Binder mutations against an antibiotic biosynthesis monooxygenase

The target is an antibiotic biosynthesis monooxygenase from Actinomycetota.

Target sequence: MATSLYARIHARPGHEQAVANLLATLAPAVQSEPGNLAFEPWRETDSAGTFFVYEVYADDEAFAAHLAAPHCEEFNTALAEHVTGGKSELTTLDALLETA

Starting binder: MMSEEEEREERRRRERALFRLFLRVLRKLMRMKKSMSDPEEKEKLRRMMRKVAKMMLFYLYSN

Modelled complex:
């Protein structure tokens, strides 16, 4: 079944644009993955350094292929020096409304 | 004797090494699946890929 998740990314002070640029490069690459159904980056209105990405993959295999993709390795490598904690934080989601 | 900062950096070093290991395993499984013609063996490889991806998510990307 579909794998849904969000990512939170916390840019270090002064690194906000670098993170935005990395996400702008990553998004079309992820959106071109055969198994990607959504990749929607956002920036918090009142916190320029806080980014949120909503992602959906067709199934667990599609998500595994995403994790293995060269564009993801490139992004994560470049991201490390620009964010607190050195990585993005991924949280999986379950659909809330499935009975309708 | 390691400082608090040195301990955090060593942990990050280990996490990066572990990530590269899982990534290498995942990519190998993908190559094996691509070259596999037997449907049952292909499905077995898909299951292994999903397990590795779940481990990567649980241990390397979670808070």
């Amino acid at each position: 079944m579909a794998t849904s998740l969000y990512a939170r990314i916390h840019a270090r002070p002064g690194h906000e644009q670098a993170v935005a640029n990395l996400l702008a490069t990553l998004a079309p690459a992820v959106q071109s993955e055969p198994g990607n159904l959504a990749f929607e980056p956002w920036r918090e209105t009142d916190s320029a350094g806080t980014f949120f990405v909503y992602e959906v993959y067709a199934d667990d295999e599609a998500f595994a292929a995403h994790l293995a993709a060269p564009h993801c390795e490139e992004f994560n490598t470049a991201l490390a020096e620009h964010v607190t904690g050195g990585k993005s934080e991924l949280t999986t989601l379950d659909a809330l409304l499935e009975t309708a | 004797m390691m400082s608090e900062e040195e301990e955090r950096e060593e942990r990050r070093r280990r996490e990066r090494a572990l990530f590269r290991l899982f990534l290498r395993v995942l990519r190998k499984l993908m190559r094996m699946k691509k070259s596999m013609s037997d449907p049952e063996e292909k499905e077995k490889l898909r299951r292994m890929m999903r397990k590795v991806a779940k481990m990567m998510l649980f241990y390397l990307y979670s808070n």

All structures and outcomes here are computed predictions, not experimental measurements.

Problem: Determine whether the binder mutant A53W retains, exceeds, or falls short of the predicted binding of the parent sequence (the best design so far, initially the starting binder).

Solution: It falls short. Alanine on the binder's second helix rests against target A64, whereas the tryptophan mutant cannot be placed reliably. The large ring probably lacks room.

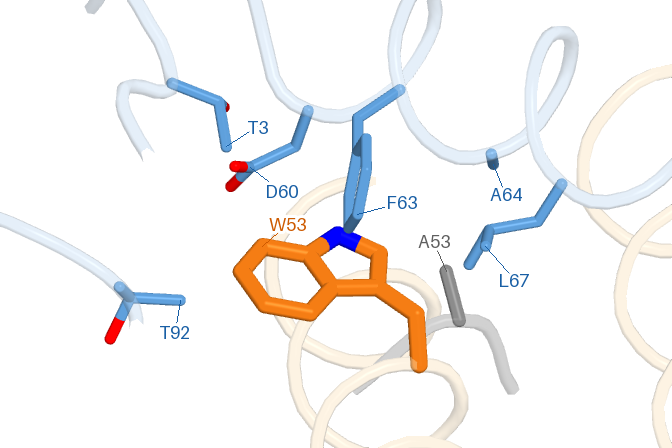
A53W near target F63, A64 and L67, with the old side chain gray, the new one orange and target residues blue. Dashes in these pictures mark polar contacts in a single prediction; the description keeps to bonds found in a majority of the models.

Problem: Identify the impact of L57W on predicted binding strength.

Solution: It decreases. Leucine on the second helix nestles against target F63 and L90, while tryptophan leaves the binding arrangement uncertain. This hydrophobic patch may not accommodate the extra bulk.

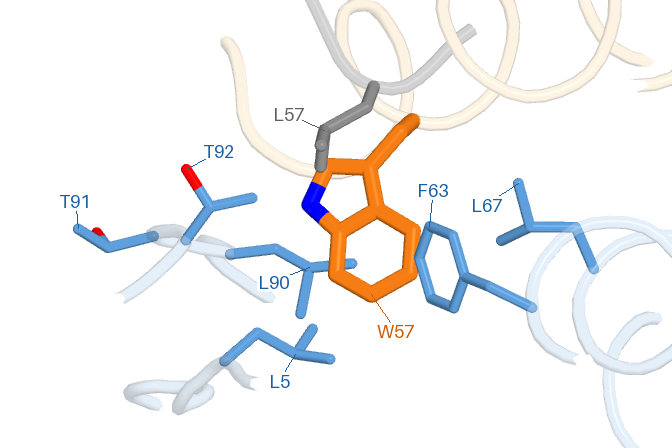
L57W, laid onto the parent's pose, near target F63, L67 and L90.

Problem: If I introduce L23V, does predicted binding go down?

Solution: No, it goes up, and this mutant becomes the parent sequence. Leucine on the first helix presses against target A68 and E73; valine only grazes these and L67. Binder F19 gains contact with target E73, although binder L26 loses target L67. A smaller side chain may let the helix settle better.

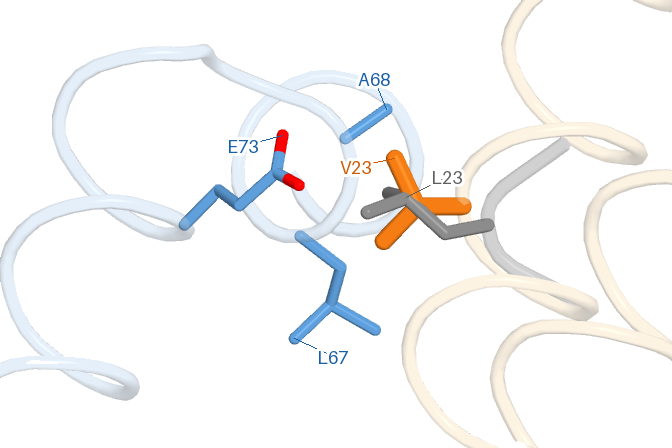
L23V with target L67, A68 and E73.

Problem: Determine how Y61H compares with the parent sequence in predicted binding.

Solution: It falls short. Tyrosine, in the binder's terminal loop, hydrogen-bonds to target N76 and holds target L90 through both packing and a backbone hydrogen bond. Histidine instead meets target T91, apparently a poor exchange.

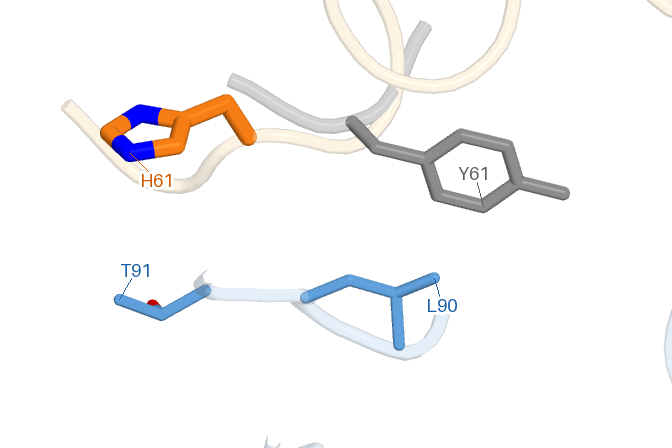
Y61H with target L90 and T91, the parent laid onto the mutant's pose.

Problem: Identify the effect of F19R on modelled binding strength.

Solution: It increases, and F19R joins L23V in the parent sequence. Phenylalanine on the first helix contacts target E73, while arginine reaches both E73 and N76. Binder Y61 also gains target L67, though salt bridges elsewhere are lost. A long, positive side chain plausibly suits this polar, acidic patch.

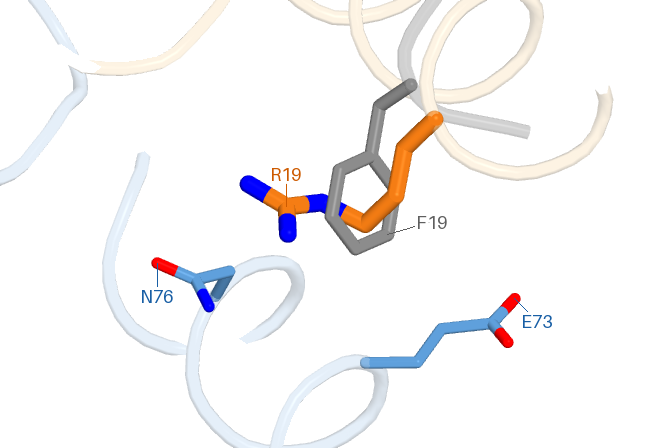
F19R with target E73 and N76.

Problem: If I introduce M30E, is binding expected to go down?

Solution: Yes, it drops sharply. Methionine on the first helix covers target A65, but glutamate finds no lasting partner. A negative charge probably fits badly against this nonpolar spot near target E61.

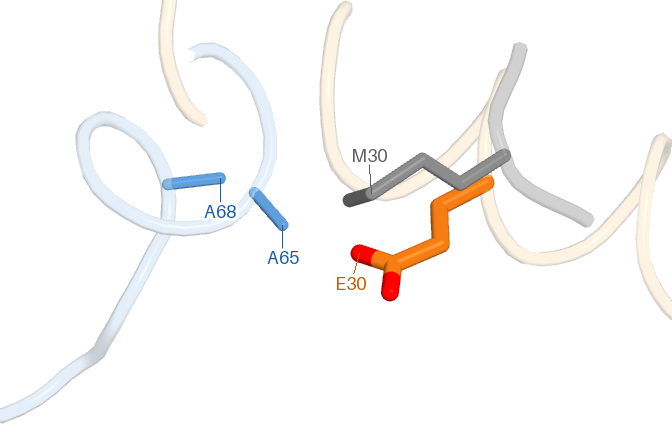
M30E with target A65 and A68.

Problem: Determine whether V23R retains, exceeds, or falls short of the parent sequence's predicted binding.

Solution: It falls short. Arginine keeps valine's contact with target A68, hydrogen-bonds to its backbone and reaches target E73. However, binder R27 loses its own bond to that backbone, and binder Y61 leaves target L67. Again, a compact residue seems preferable here.

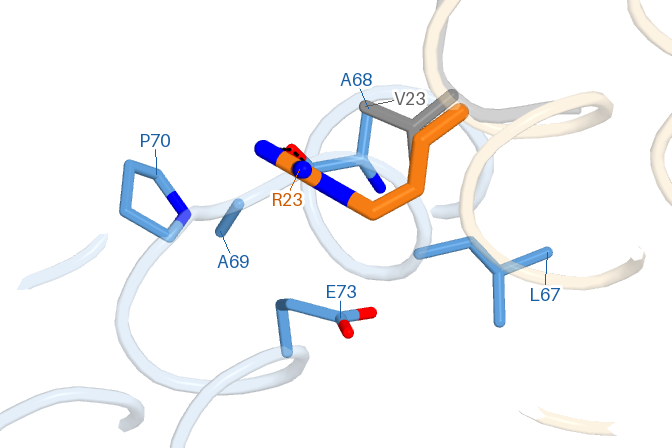
V23R with target A68, P70 and E73.

Problem: Identify the impact of Y61P on computed binding strength.

Solution: It decreases greatly. The binder shifts, and tyrosine's contacts with target L67, N76 and L90 give way to a faint touch on K87. Proline has neither a hydroxyl nor a backbone NH, which likely explains the lost hydrogen bonds.

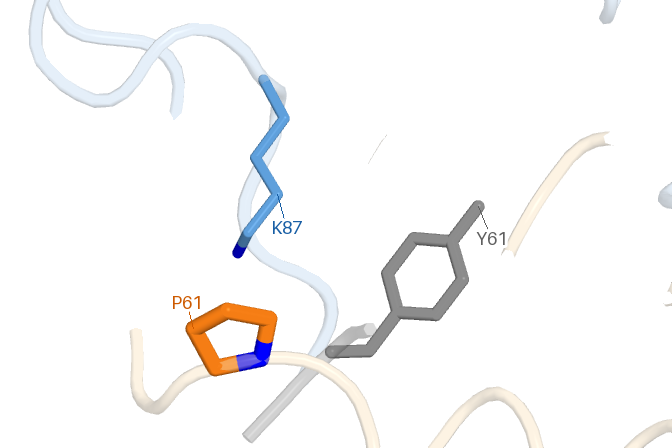
Y61P with target K87, the parent laid onto the mutant's pose.

Problem: If I make R27M, does predicted binding go down?

Solution: No, it holds about steady, and the parent sequence keeps arginine. This first-helix position trades a hydrogen bond to the backbone of target A68 for nonpolar contact with the same residue. Either interaction appears to serve.

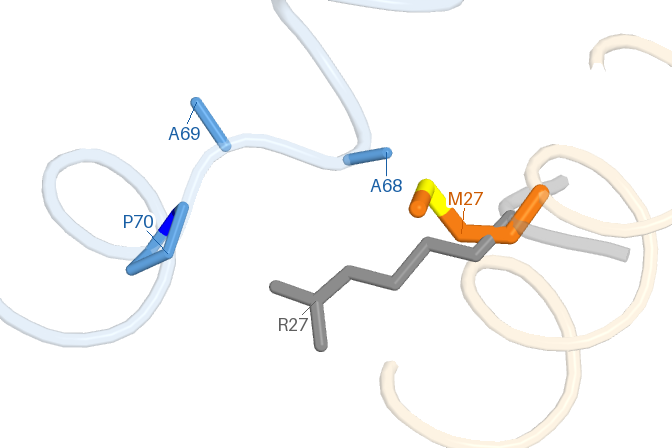
R27M with target A68, A69 and P70.

Problem: Determine how L60Q compares with the parent sequence in modelled binding.

Solution: It falls far short. Leucine, ending the second helix, only skims target K87 and S88. Glutamine leans on K87 and hydrogen-bonds to the S88 backbone, but the binder loses packing elsewhere against target E61, L67 and E73. Those losses may outweigh the new bond.

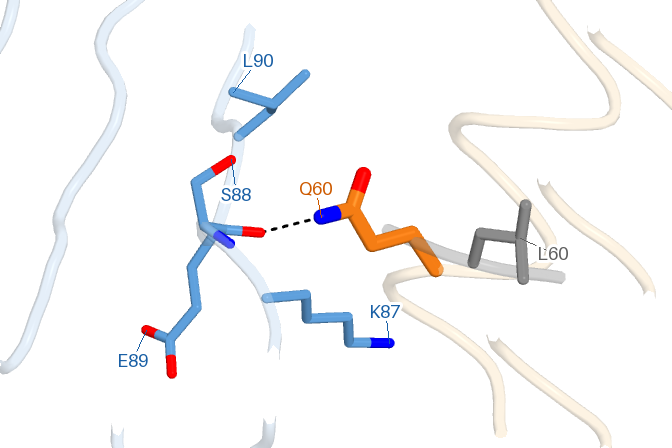
L60Q with target K87 and S88, the parent laid onto the mutant's pose.

Problem: Identify the effect of Y61L on predicted binding strength.

Solution: It decreases greatly. Leucine preserves the packing and backbone hydrogen bond with target L90 but loses target L67 and N76. Holding L90 seems insufficient without tyrosine's reach and hydroxyl.

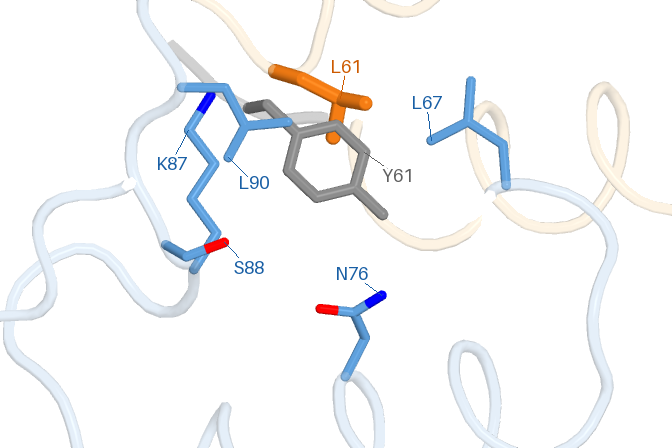
Y61L with target L67, N76 and L90.

Problem: If I introduce R11D, does computed binding go down?

Solution: No, it stays about level, and the mutation is not carried forward. Arginine on the first helix only brushes target G85, and aspartate makes no consistent contact. The position is probably too peripheral for charge reversal to matter.

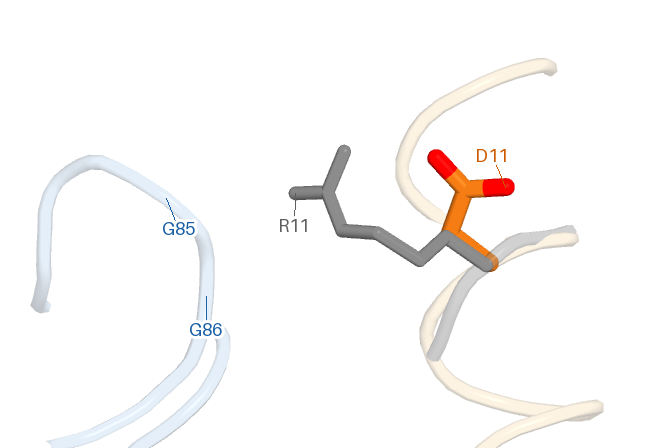
R11D with target G85 and G86.

Problem: Determine whether R19K retains, exceeds, or falls short of the parent sequence's predicted binding.

Solution: It falls far short. Arginine lies against target E73 and N76, whereas lysine scarcely reaches N76. The salt bridge from binder E15 to target K87 also disappears. Charge alone seems inadequate, and arginine's broad, flat tip may be what fits.

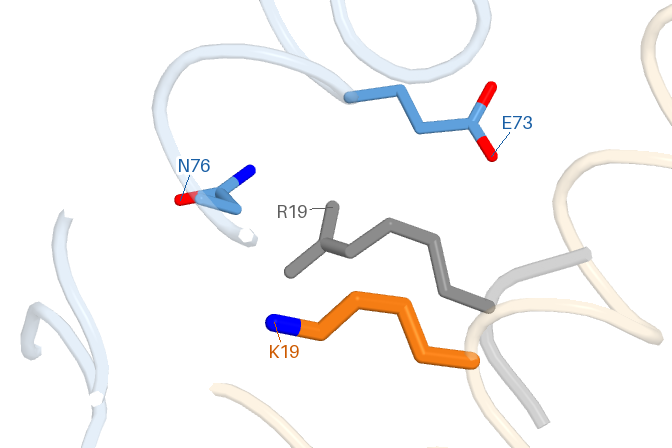
R19K with target E73 and N76.

Problem: Identify the impact of Y61H on predicted binding, now that the parent sequence carries F19R.

Solution: It decreases again. Histidine keeps both interactions with target L90 this time and hydrogen-bonds to target S88. These apparently cannot replace tyrosine's hold on target L67 and N76.

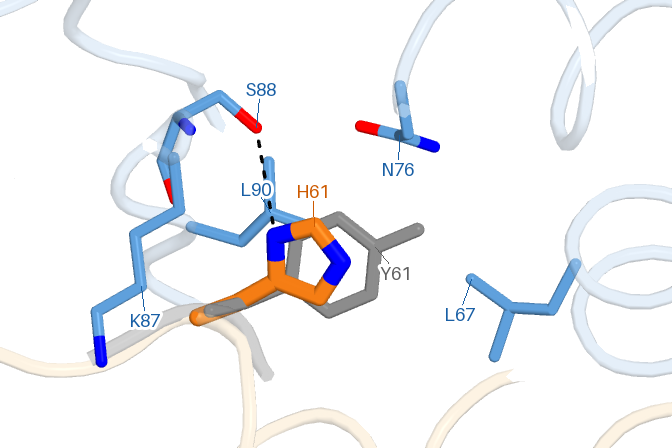
Y61H with target L67, N76, S88 and L90.

Problem: If I make K33E, is binding expected to go down?

Solution: Yes, it drops. Lysine on the first helix forms a salt bridge with target E61. Glutamate puts a negative charge beside that acid, presumably turning attraction into repulsion.

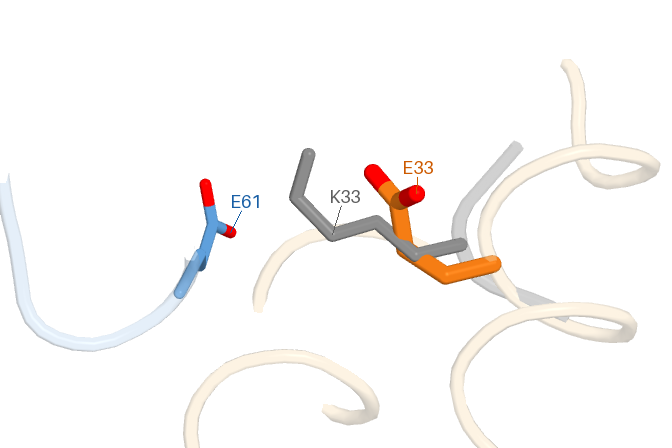
K33E with target E61.

Problem: Determine how S62D compares with the parent sequence in computed binding.

Solution: It falls far short. Serine in the terminal loop lightly touches target K87, and aspartate has no stable partner. Binder R12, R19 and M49 lose contact with target A80, E73 and E61, respectively. The local contacts do not explain so large a drop.

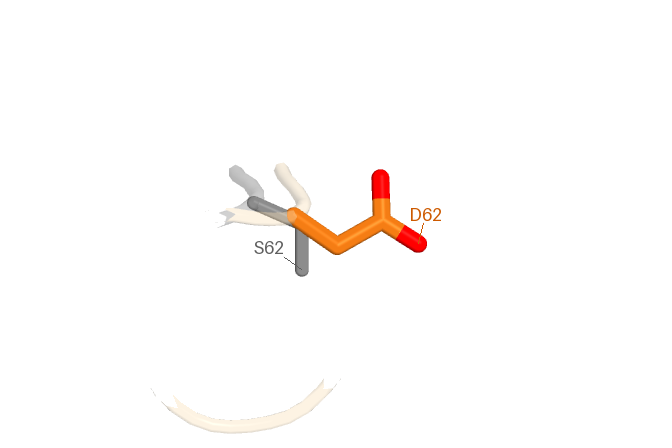
S62D, the parent laid onto the mutant's pose, with no target residue near enough to draw.

Problem: Identify the impact of M30L on predicted binding strength.

Solution: It increases, and M30L enters the parent sequence. Where methionine contacts only target A65, leucine spans E61, A64 and A65. Binder L26 also gains target L67, and binder A53 gains target F63. The branched hydrophobic side chain may seat both helices more snugly.

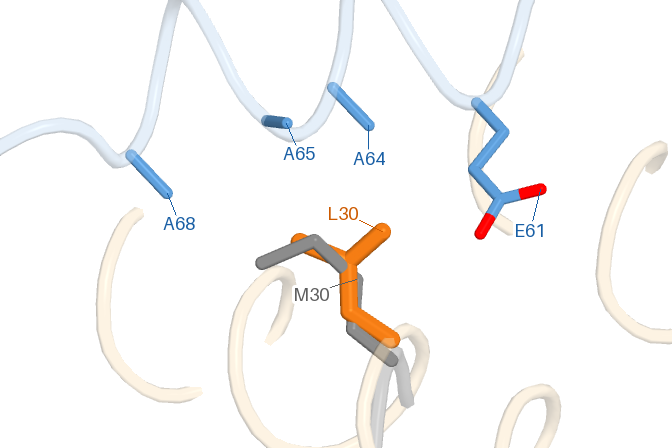
M30L with target E61, A64 and A65.

Problem: If I introduce M56F, does modelled binding go down?

Solution: Yes, it drops steeply. Either side chain reaches target L67 from the second helix, but with phenylalanine, binder L26 loses target A68 and binder R19 loses target E73. The rigid ring may disturb a fit that flexible methionine allows.

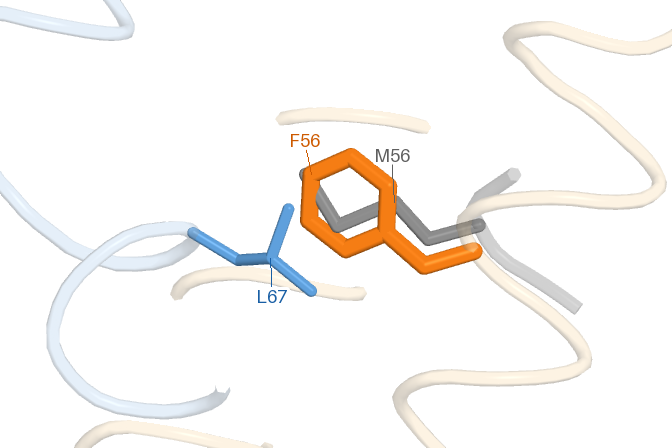
M56F with target L67.

The best design overall carries L23V, F19R and M30L and is predicted to bind far better than the starting binder.

Final binder: MMSEEEEREERRRRERALRRLFVRVLRKLLRMKKSMSDPEEKEKLRRMMRKVAKMMLFYLYSN

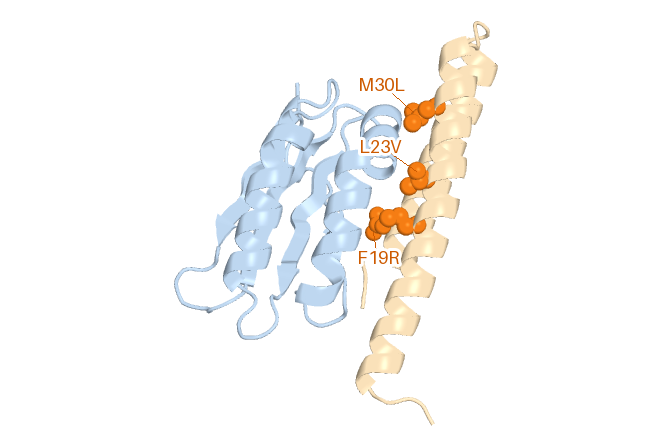
The final complex, with the target pale blue, the binder pale orange and the side chains at mutated positions 19, 23 and 30 as orange spheres.

The predictions favor a core of small or medium nonpolar side chains. Binder V23, L26 and L30 cover the target helix around A64, A65 and A68, while binder A53, M56 and L57 meet the patch formed by target F63, L67 and L90. Tyrosine is preferred at binder position 61, where it links target L67, N76 and L90. Around this core, the models favor arginine at 19 against target E73 and N76, and lysine at 33 opposite target E61. Binder R20 adds a salt bridge to target E73, as do binder R46 and R50 to target D60, though no mutant tests these.

Binder positions 11 and 27 tolerate the mutations tried. The predictions argue against bulkier residues at binder positions 23, 53, 56 and 57, acids at 30, 33 and 62, lysine at 19, glutamine at 60, and histidine, leucine or proline at 61.